# Side-chain requirements for a minibinder against a VTC domain-containing protein

The target, a VTC domain-containing protein from Bacillota, presents a site of mixed chemistry, where leucine, methionine and aromatic side chains lie among arginines and an aspartate. A binder has to cover the nonpolar surface without stripping water from charged groups and leaving them unpaired.

Target sequence: MTTDRPPVWRHEYKHWITPQEDWVLTRRLERLFEADRHAGPGGVYRVNSLYFDTPADTALRQKLDGVDRREKFRLRYYGQDTGFLRLEKKSKQNGLCQKQSARLSEDEVRRLLAGQIDFLLHSGRPLLVELYSKMRAGLRPRTVVRYDRQAFVYRPGNVRITLDRALRRGNGPADFLDPEALACTVAPGGTILEVKYDAFLPDLVRMAVQVPGRRAGAWSKYAACRKWE

Starting minibinder, 89 residues: DFIKMKFDREELEKAKKELMDILKEDKDGDSEKTKRKLRKLVSRLLKEQGFSEEFIEEIKEFSLEQLKNLFFLMLDLAIENLKEKEEKN

Predicted starting complex, target first:
């Protein structure tokens, strides 16, 4: 792979697990794999996301209806670091996923939240221009989603394994840039296991992430957060 | 799909004994010698269970602790498989 990478379609394996399964998997993963470079004390870091949707709930409906081709936009930062914000477009097609991203400053995000979006068009940056077009057609900031992530990596297969805990919904888009804003707990106290990989899933990873009686599914943090509005 | 370790009870106990013998021979924690012996044991067991050559190549770079943890994971999966067979009978 060159240093100039095009977006890559990746495989994703995802399902909800119980606290007991989480404890078992965490012990296995900590013993077998390296923690992700973003890991803080205890190997856990906060993920803060602001999802976009239309007034007709287009992204939510596509997820609930199980459409094979879907896209969603979100803004994201980690921990309390509002100095490093990214716009992300997640695409899913035929069971594969892709992520495109572009950096935004805190000031640019504040303008966006205030409805001042002309800078997106004038940026000349493809993803930002695409967001501008979608926002002119009705896409808008909708739901803040926060959770605590523990992540592991394994170089063969370019594997990333994450355990996402304490899923919660913010009170509204205005709270996005305040990492300490109050948020409502969503869903049971379970954990979302995610495994992303390129061409193949190594046997070591398959062994380590086995959860008997569970099937990979179309679990969505965004949909879960919208359900309790 | 689940990976099932196809050890019967006798094979499982033999594997446990082989591990204990390797660890018993390591008087002062000479990790390189112990690591080579454990890698040989784990590689043989993986090959017997039909795992890919790619996986067997991956473990050549494992630390002693990683090899121990993989061995114990294999035991845990084998025990789970034996319990499932006993419950169905």
């Amino acid at each position: 792979m060159t240093t100039d990478r095009p977006p890559v379609w990746r495989h994703e394996y995802k399902h909800w697990i119980t606290p007991q399964e989480d404890w078992v998997l965490t012990r296995r993963l900590e013993r077998l794999f390296e923690a992700d470079r973003h890991a803080g004390p205890g190997g856990v870091y906060r993920v803060n996301s602001l999802y976009f949707d239309t007034p007709a709930d287009t992204a939510l409906r596509q997820k609930l209806d199980g459409v094979d081709r879907r896209e969603k936009f979100r803004l994201r930062y980690y921990g309390q670091d509002t100095g490093f914000l990214r716009l992300e477009k997640k695409s899913k097609q035929n069971g594969l996923c892709q992520k495109q991203s572009a950096r935004l400053s805190e000031d640019e995000v504040r303008r966006l939240l205030a409805g001042q979006i002309d800078f997106l068009l004038h940026s000349g940056r493809p993803l930002l221009v695409e967001l501008y077009s979608k926002m002119r057609a009705g896409l808008r900031p909708r739901t803040v989603v926060r959770y605590d992530r523990q992540a592991f990596v394994y170089r063969p297969g370019n594997v990333r394994i994450t355990l996402d805990r304490a899923l919660r919904r913010g009170n509204g888009p205005a709270d996005f840039l305040d990492p300490e804003a109050l948020a409502c707990t969503v869903a049971p106290g379970g954990t979302i296991l995610e495994v992303k990989y390129d061409a193949f899933l190594p046997d070591l990873v398959r062994m380590a992430v086995q959860v008997p009686g569970r099937r990979a599914g179309a679990w969505s943090k965004y949909a879960a957060c919208r359900k309790w509005e | 799909d689940f990976i099932k370790m196809k050890f019967d009870r006798e094979e499982l106990e033999k594997a446990k004994k082989e591990l204990m013998d390797i660890l018993k021979e390591d008087k002062d924690g000479d990790s390189e010698k112990t690591k080579r012996k454990l890698r040989k044991l784990v590689s043989r067991l993986l090959k017997e269970q039909g795992f890919s050559e790619e996986f067997i190549e991956e473990i050549k770079e494992f630390s002693l602790e990683q090899l121990k943890n993989l061995f114990f994971l294999m035991l845990d999966l084998a025990i789970e498989n034996l319990k499932e067979k006993e419950e169905k009978n």

All structures and outcomes described here are computed predictions, and none has been measured. Each trial makes one or more swaps in the parent, meaning the best design at that point, and is compared with it. Swaps are always in the binder.

## The N-terminal loop and helix 4

Trial 1 makes the swaps D1G/F2I. In the parent, D1 forms a backbone hydrogen bond to target R206, and F2 rests against target Q210, V211 and P212. The pair pushes predicted binding essentially nowhere, and the parent is retained. G1 keeps the hydrogen bond, which needs no side chain, while I2 only grazes target R206 and Q210. Neither original side chain appears to contribute much.

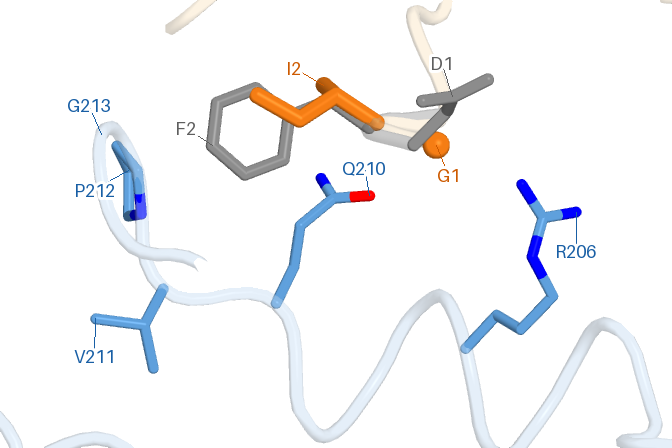
D1G/F2I beside target R206, Q210, V211 and P212, with old side chains in gray, new ones in orange and target residues in blue. Throughout, dashed lines are the polar contacts of just the one model drawn; some don't hold up in repeat predictions, and the text doesn't count them.

Trial 2 makes F2I alone, removing the ring that lies along target Q210, V211 and P212. In the modelled complex, the variant binds about as favorably as the parent, and it is not carried forward. I2 contacts only target Q210, which suggests that covering V211 and P212 is worth little.

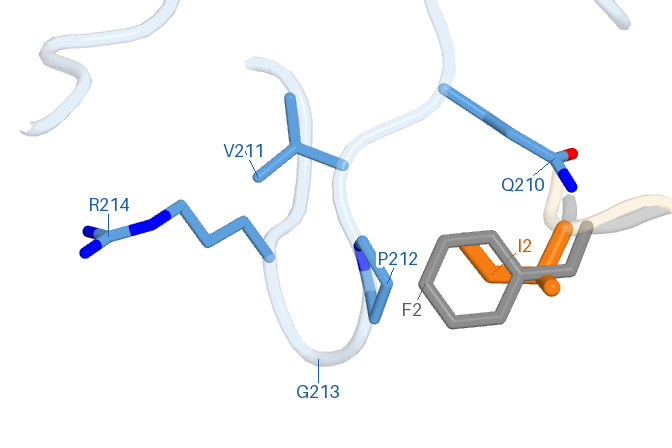
F2I beside the target stretch from Q210 to R214.

Trial 3 combines I3L/L77F. Binder I3 lies against target R206 and M207 and forms a backbone hydrogen bond to Q210, while L77 reaches the same methionine from helix 4. Predicted affinity falls sharply, and both swaps are discarded. The variant cannot be placed reliably on the target, so its contacts are unknown. Moving a branch point and adding a ring may spoil a close fit around target M207, but the effects of the two swaps cannot be separated.

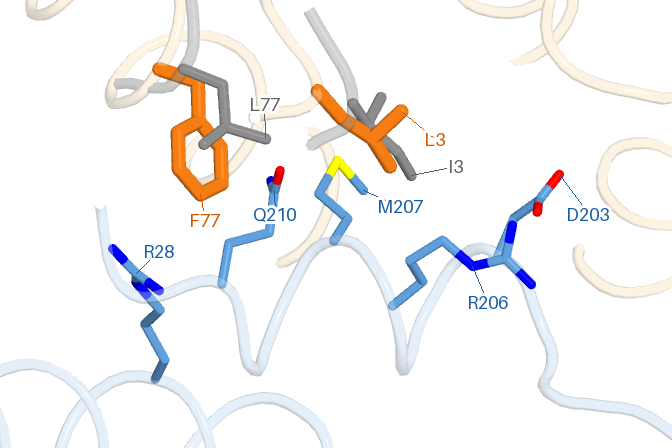
I3L/L77F with target R28, D203, R206, M207 and Q210.

Trial 4, F2E, puts a carboxylate in place of the ring that meets target Q210, V211 and P212. The variant is predicted to bind much like the parent, which stays in place. E2 keeps contact with target Q210 alone. Aromatic, branched and acidic side chains all perform similarly here, probably because the position remains largely exposed to water.

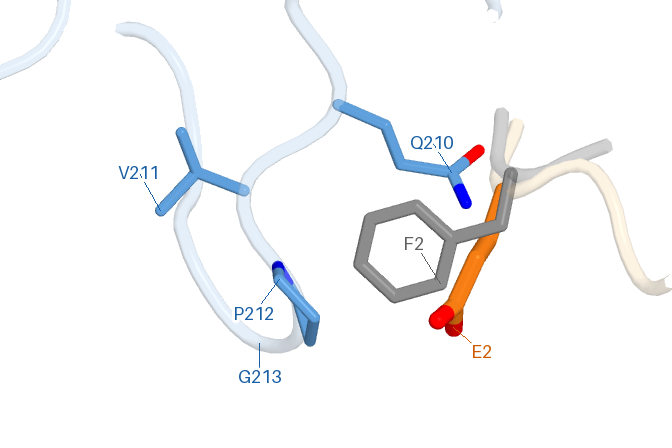
F2E with target Q210, V211, P212 and G213.

## Helix 3 and the loop that follows it

Trial 5, F55Y, adds a hydroxyl to a helix 3 ring that sits against target D203, L204 and M207. The swap pushes predicted binding far downward and is rejected. No dependable bound arrangement emerges. A plausible reason is that the phenylalanine fits closely against this target helix, leaving an added hydroxyl without room or without a suitable hydrogen-bond partner.

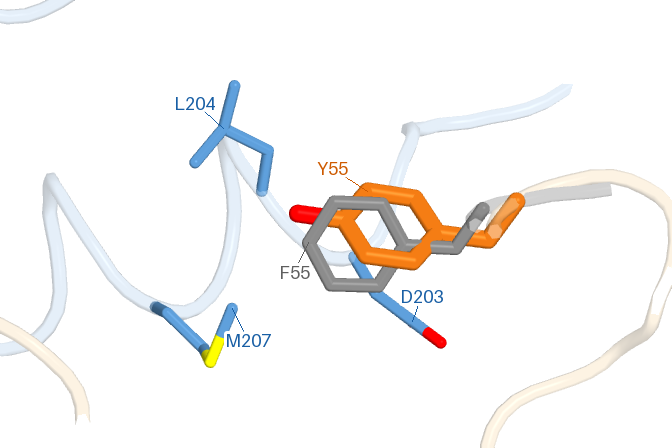
F55Y with target D203, L204 and M207.

Trial 6, F62Y, makes the same chemical change at a loop residue that touches target L204. The modelled variant binds about as favorably as the parent and is not adopted. Y62 forms a hydrogen bond to target Y154 but gives up the contact with L204, and the gain and loss may cancel. Compared with trial 5, this shows how much the cost of a hydroxyl depends on its surroundings.

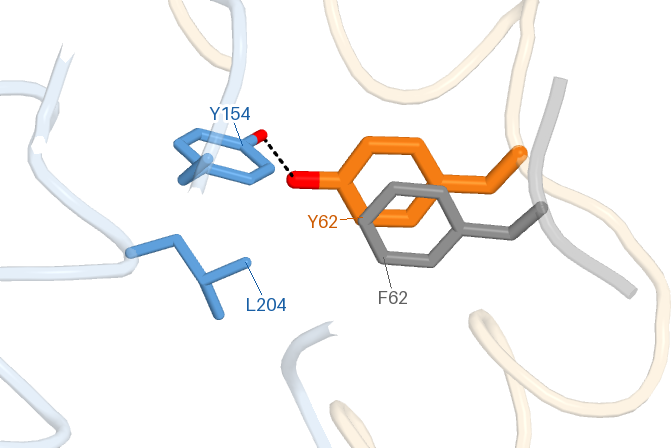
F62Y with target Y154 and L204.

Trial 7, E54Q, converts an acid to an amide at a helix 3 position that has no consistent contact with the target. Predicted affinity goes up, and the variant becomes the parent. Q54 now lies against target F200. A neutral amide is easier to remove from water than a carboxylate, which probably lets it settle beside the aromatic ring.

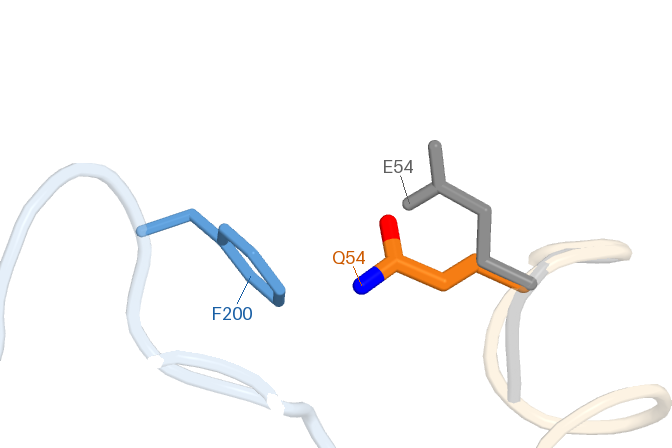
E54Q with target F200.

## Helices 3 and 4 and their flanking loops

Trial 8 introduces E58D/L70E. Binder E58, on helix 3, hydrogen-bonds to target Y154 and rests against both that ring and P156. L70, on helix 4, lightly brushes target L32, L204 and M207. The variant is predicted to be a much weaker binder than the parent and is dropped. Its position on the target is too uncertain to assign contacts. The shorter aspartate may fail to reach the tyrosine, and the new glutamate would bring a charge close to nonpolar side chains. Either or both could be responsible.

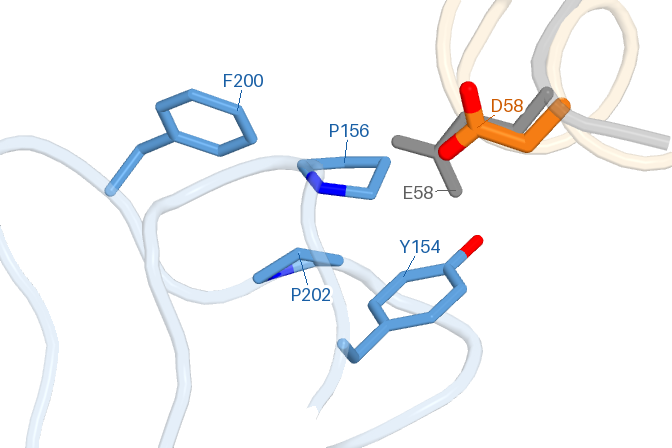
E58D, with the variant laid onto the parent's pose, near target Y154, P156, F200 and P202.

Trial 9, E58A, trims the glutamate that meets target Y154 and P156 to a methyl group. This pushes predicted binding downward, so E58 stays. A58 makes no lasting contact with the target, suggesting that the glutamate's reach and hydrogen bond are useful. The loss is smaller than in trial 8, which hints that L70E did harm there, although alanine and aspartate need not behave alike.

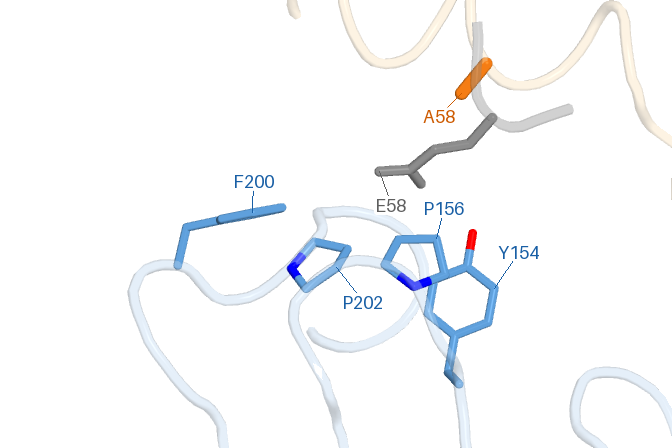
E58A with target Y154, P156, F200 and P202.

Trial 10, F55M/F62R, replaces two rings with flexible chains. In the parent, F55 covers target D203, L204 and M207, and F62 also meets L204. In the computed complex, the variant binds far less favorably than the parent and is set aside. M55 still touches target D203 and L204 but loses M207. R62 leaves target L204 and hydrogen-bonds to Y154 and the backbone of L32, while binder I3 gains contact with target D203. The new interactions apparently fail to make up for the lost aromatic packing, though neither swap is tested alone.

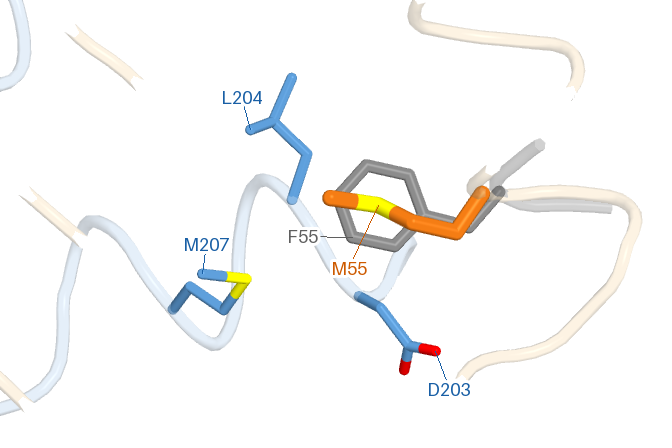
F55M with target D203, L204 and M207.

Trial 11, S52A, removes a hydroxyl from a loop residue that just reaches target D203. Predicted affinity stays about the same, and the parent keeps its serine. A52 makes the same glancing contact, so the hydroxyl seems to add little in this parent.

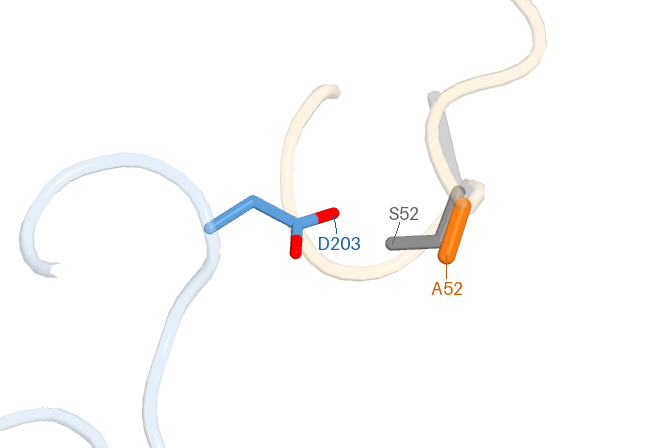
S52A with target D203.

Trial 12, L70T, places a smaller, partly polar side chain where leucine skims target L32, L204 and M207. The variant is predicted to be a stronger binder than the parent and replaces it, carrying E54Q along. T70 touches target L32 and L204 only lightly, and elsewhere binder S52 gains a hydrogen bond to target D203. The local contacts do not explain the improvement. A small, uncharged residue may let neighboring parts of the interface settle, without the cost that the glutamate of trial 8 would pay beside nonpolar groups.

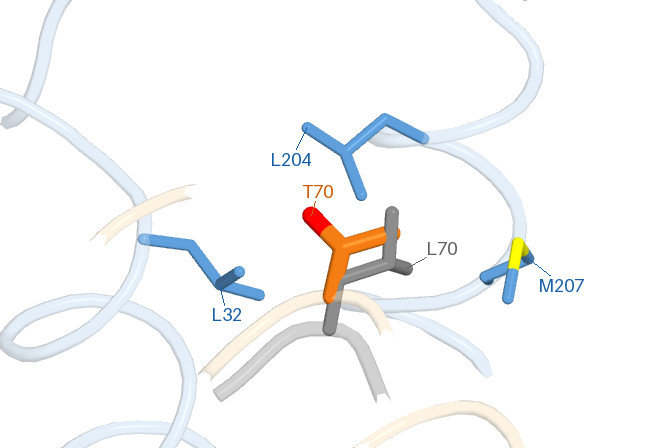
L70T with target L32, L204 and M207.

## Across the interface, from the N terminus to helix 4

Trial 13 pairs D1L/F55Y. Binder D1 makes its backbone hydrogen bond to target R206, and F55 remains against target D203, L204 and M207. Together the swaps push predicted binding steeply downward, and neither is kept. The prediction offers no trustworthy placement of the binder. F55Y alone has the same effect in trial 5, so the tyrosine is the likely cause, and the effect of D1L remains unknown.

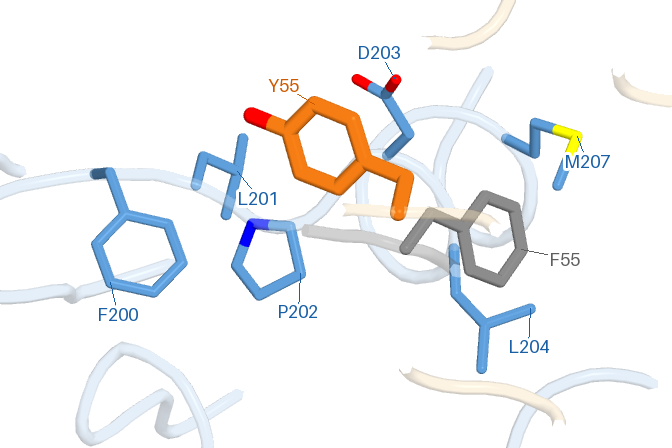
F55Y with target F200, P202, D203, L204 and M207.

Trial 14 makes F2I/N69A. Binder F2 lies along target Q210, V211 and P212, while N69, on helix 4, leans on target R31 and hydrogen-bonds to its backbone. In the modelled complex, the variant binds more favorably than the parent, and both swaps are carried forward. I2 contacts only target Q210, and A69 fits against target R31 and L32.

The changes spread beyond the swapped residues. Binder E65 gains a salt bridge with target R31, binder Q66 a hydrogen bond to the backbone of target L32, and binder I3 a contact with target D203. The hydrogen bond from S52 to target D203 and the salt bridge from E80 to target R28 disappear. Since F2I alone is neutral in an earlier parent, N69A is the more likely source of the gain. Alanine is small and favors helices, and it may let helix 4 sit closer to the target.

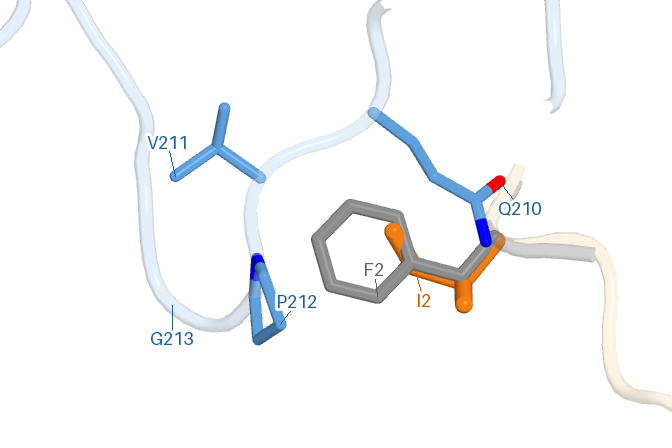
F2I with target Q210, V211, P212 and G213.

Trial 15, Q66F, substitutes an aromatic ring for the helix 4 amide that hydrogen-bonds to the backbone of target L32. Predicted affinity drops by a large margin, and Q66 is retained. F66 contacts target L32, Y154 and L204, but the hydrogen bond is gone. Binder E58 also loses its hydrogen bond and packing with target Y154, and I3 loses target D203. The ring probably crowds the tyrosine and displaces interactions worth more than the nonpolar contact it adds.

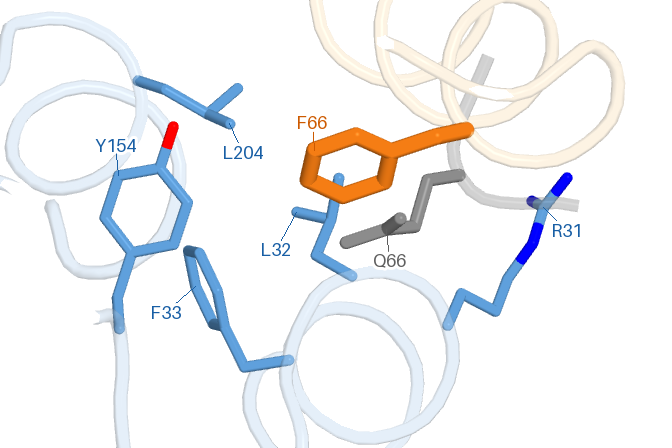
Q66F with target R31, L32, F33, Y154 and L204.

## The interface as a whole

The best design is the trial 14 variant, which carries F2I/E54Q/N69A/L70T. It is predicted to bind far better than the starting design, and its interface is modelled with confidence.

Final sequence: DIIKMKFDREELEKAKKELMDILKEDKDGDSEKTKRKLRKLVSRLLKEQGFSEQFIEEIKEFSLEQLKATFFLMLDLAIENLKEKEEKN

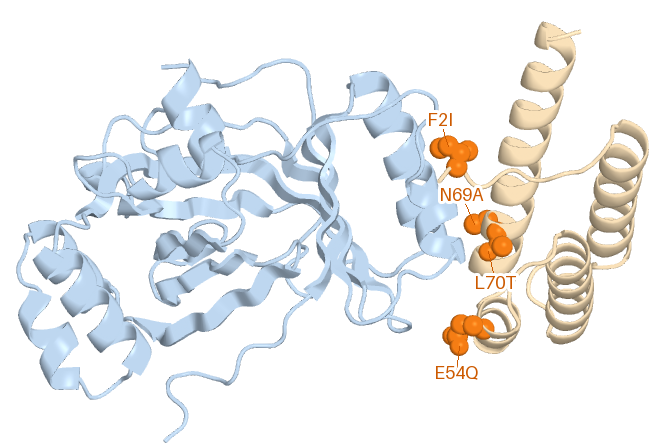
The whole final complex, with the target in pale blue, the binder in pale orange and the side chains that differ from the start as orange spheres.

The predictions favor a closely fitted nonpolar cluster around target M207, supplied by binder I3, F51, F55, L73 and L77, with F62 against target L204 and Y154. The evidence is clearest for phenylalanine at position 55. I3 and L77 are tested only together, and the roles of F51 and L73 are inferred from contacts alone.

Around this cluster, the favored binder has a neutral amide at position 54 beside target F200, a glutamate at 58 that reaches target Y154, and a glutamine at 66 that bonds to the backbone of target L32. Small, uncharged residues suit positions 69 and 70, in an arrangement that pairs binder E65 with target R31. Position 2 accepts varied chemistry, and glycine at 1, alanine at 52 and tyrosine at 62 are tolerated in the parents where they are tried.

The predictions argue against tyrosine at 55, alanine at 58 and phenylalanine at 66, and against the combinations I3L/L77F, E58D/L70E and F55M/F62R. They favor preserving the shape of the nonpolar cluster and the polar contacts beside it, while making modest reductions in size or charge at its edges.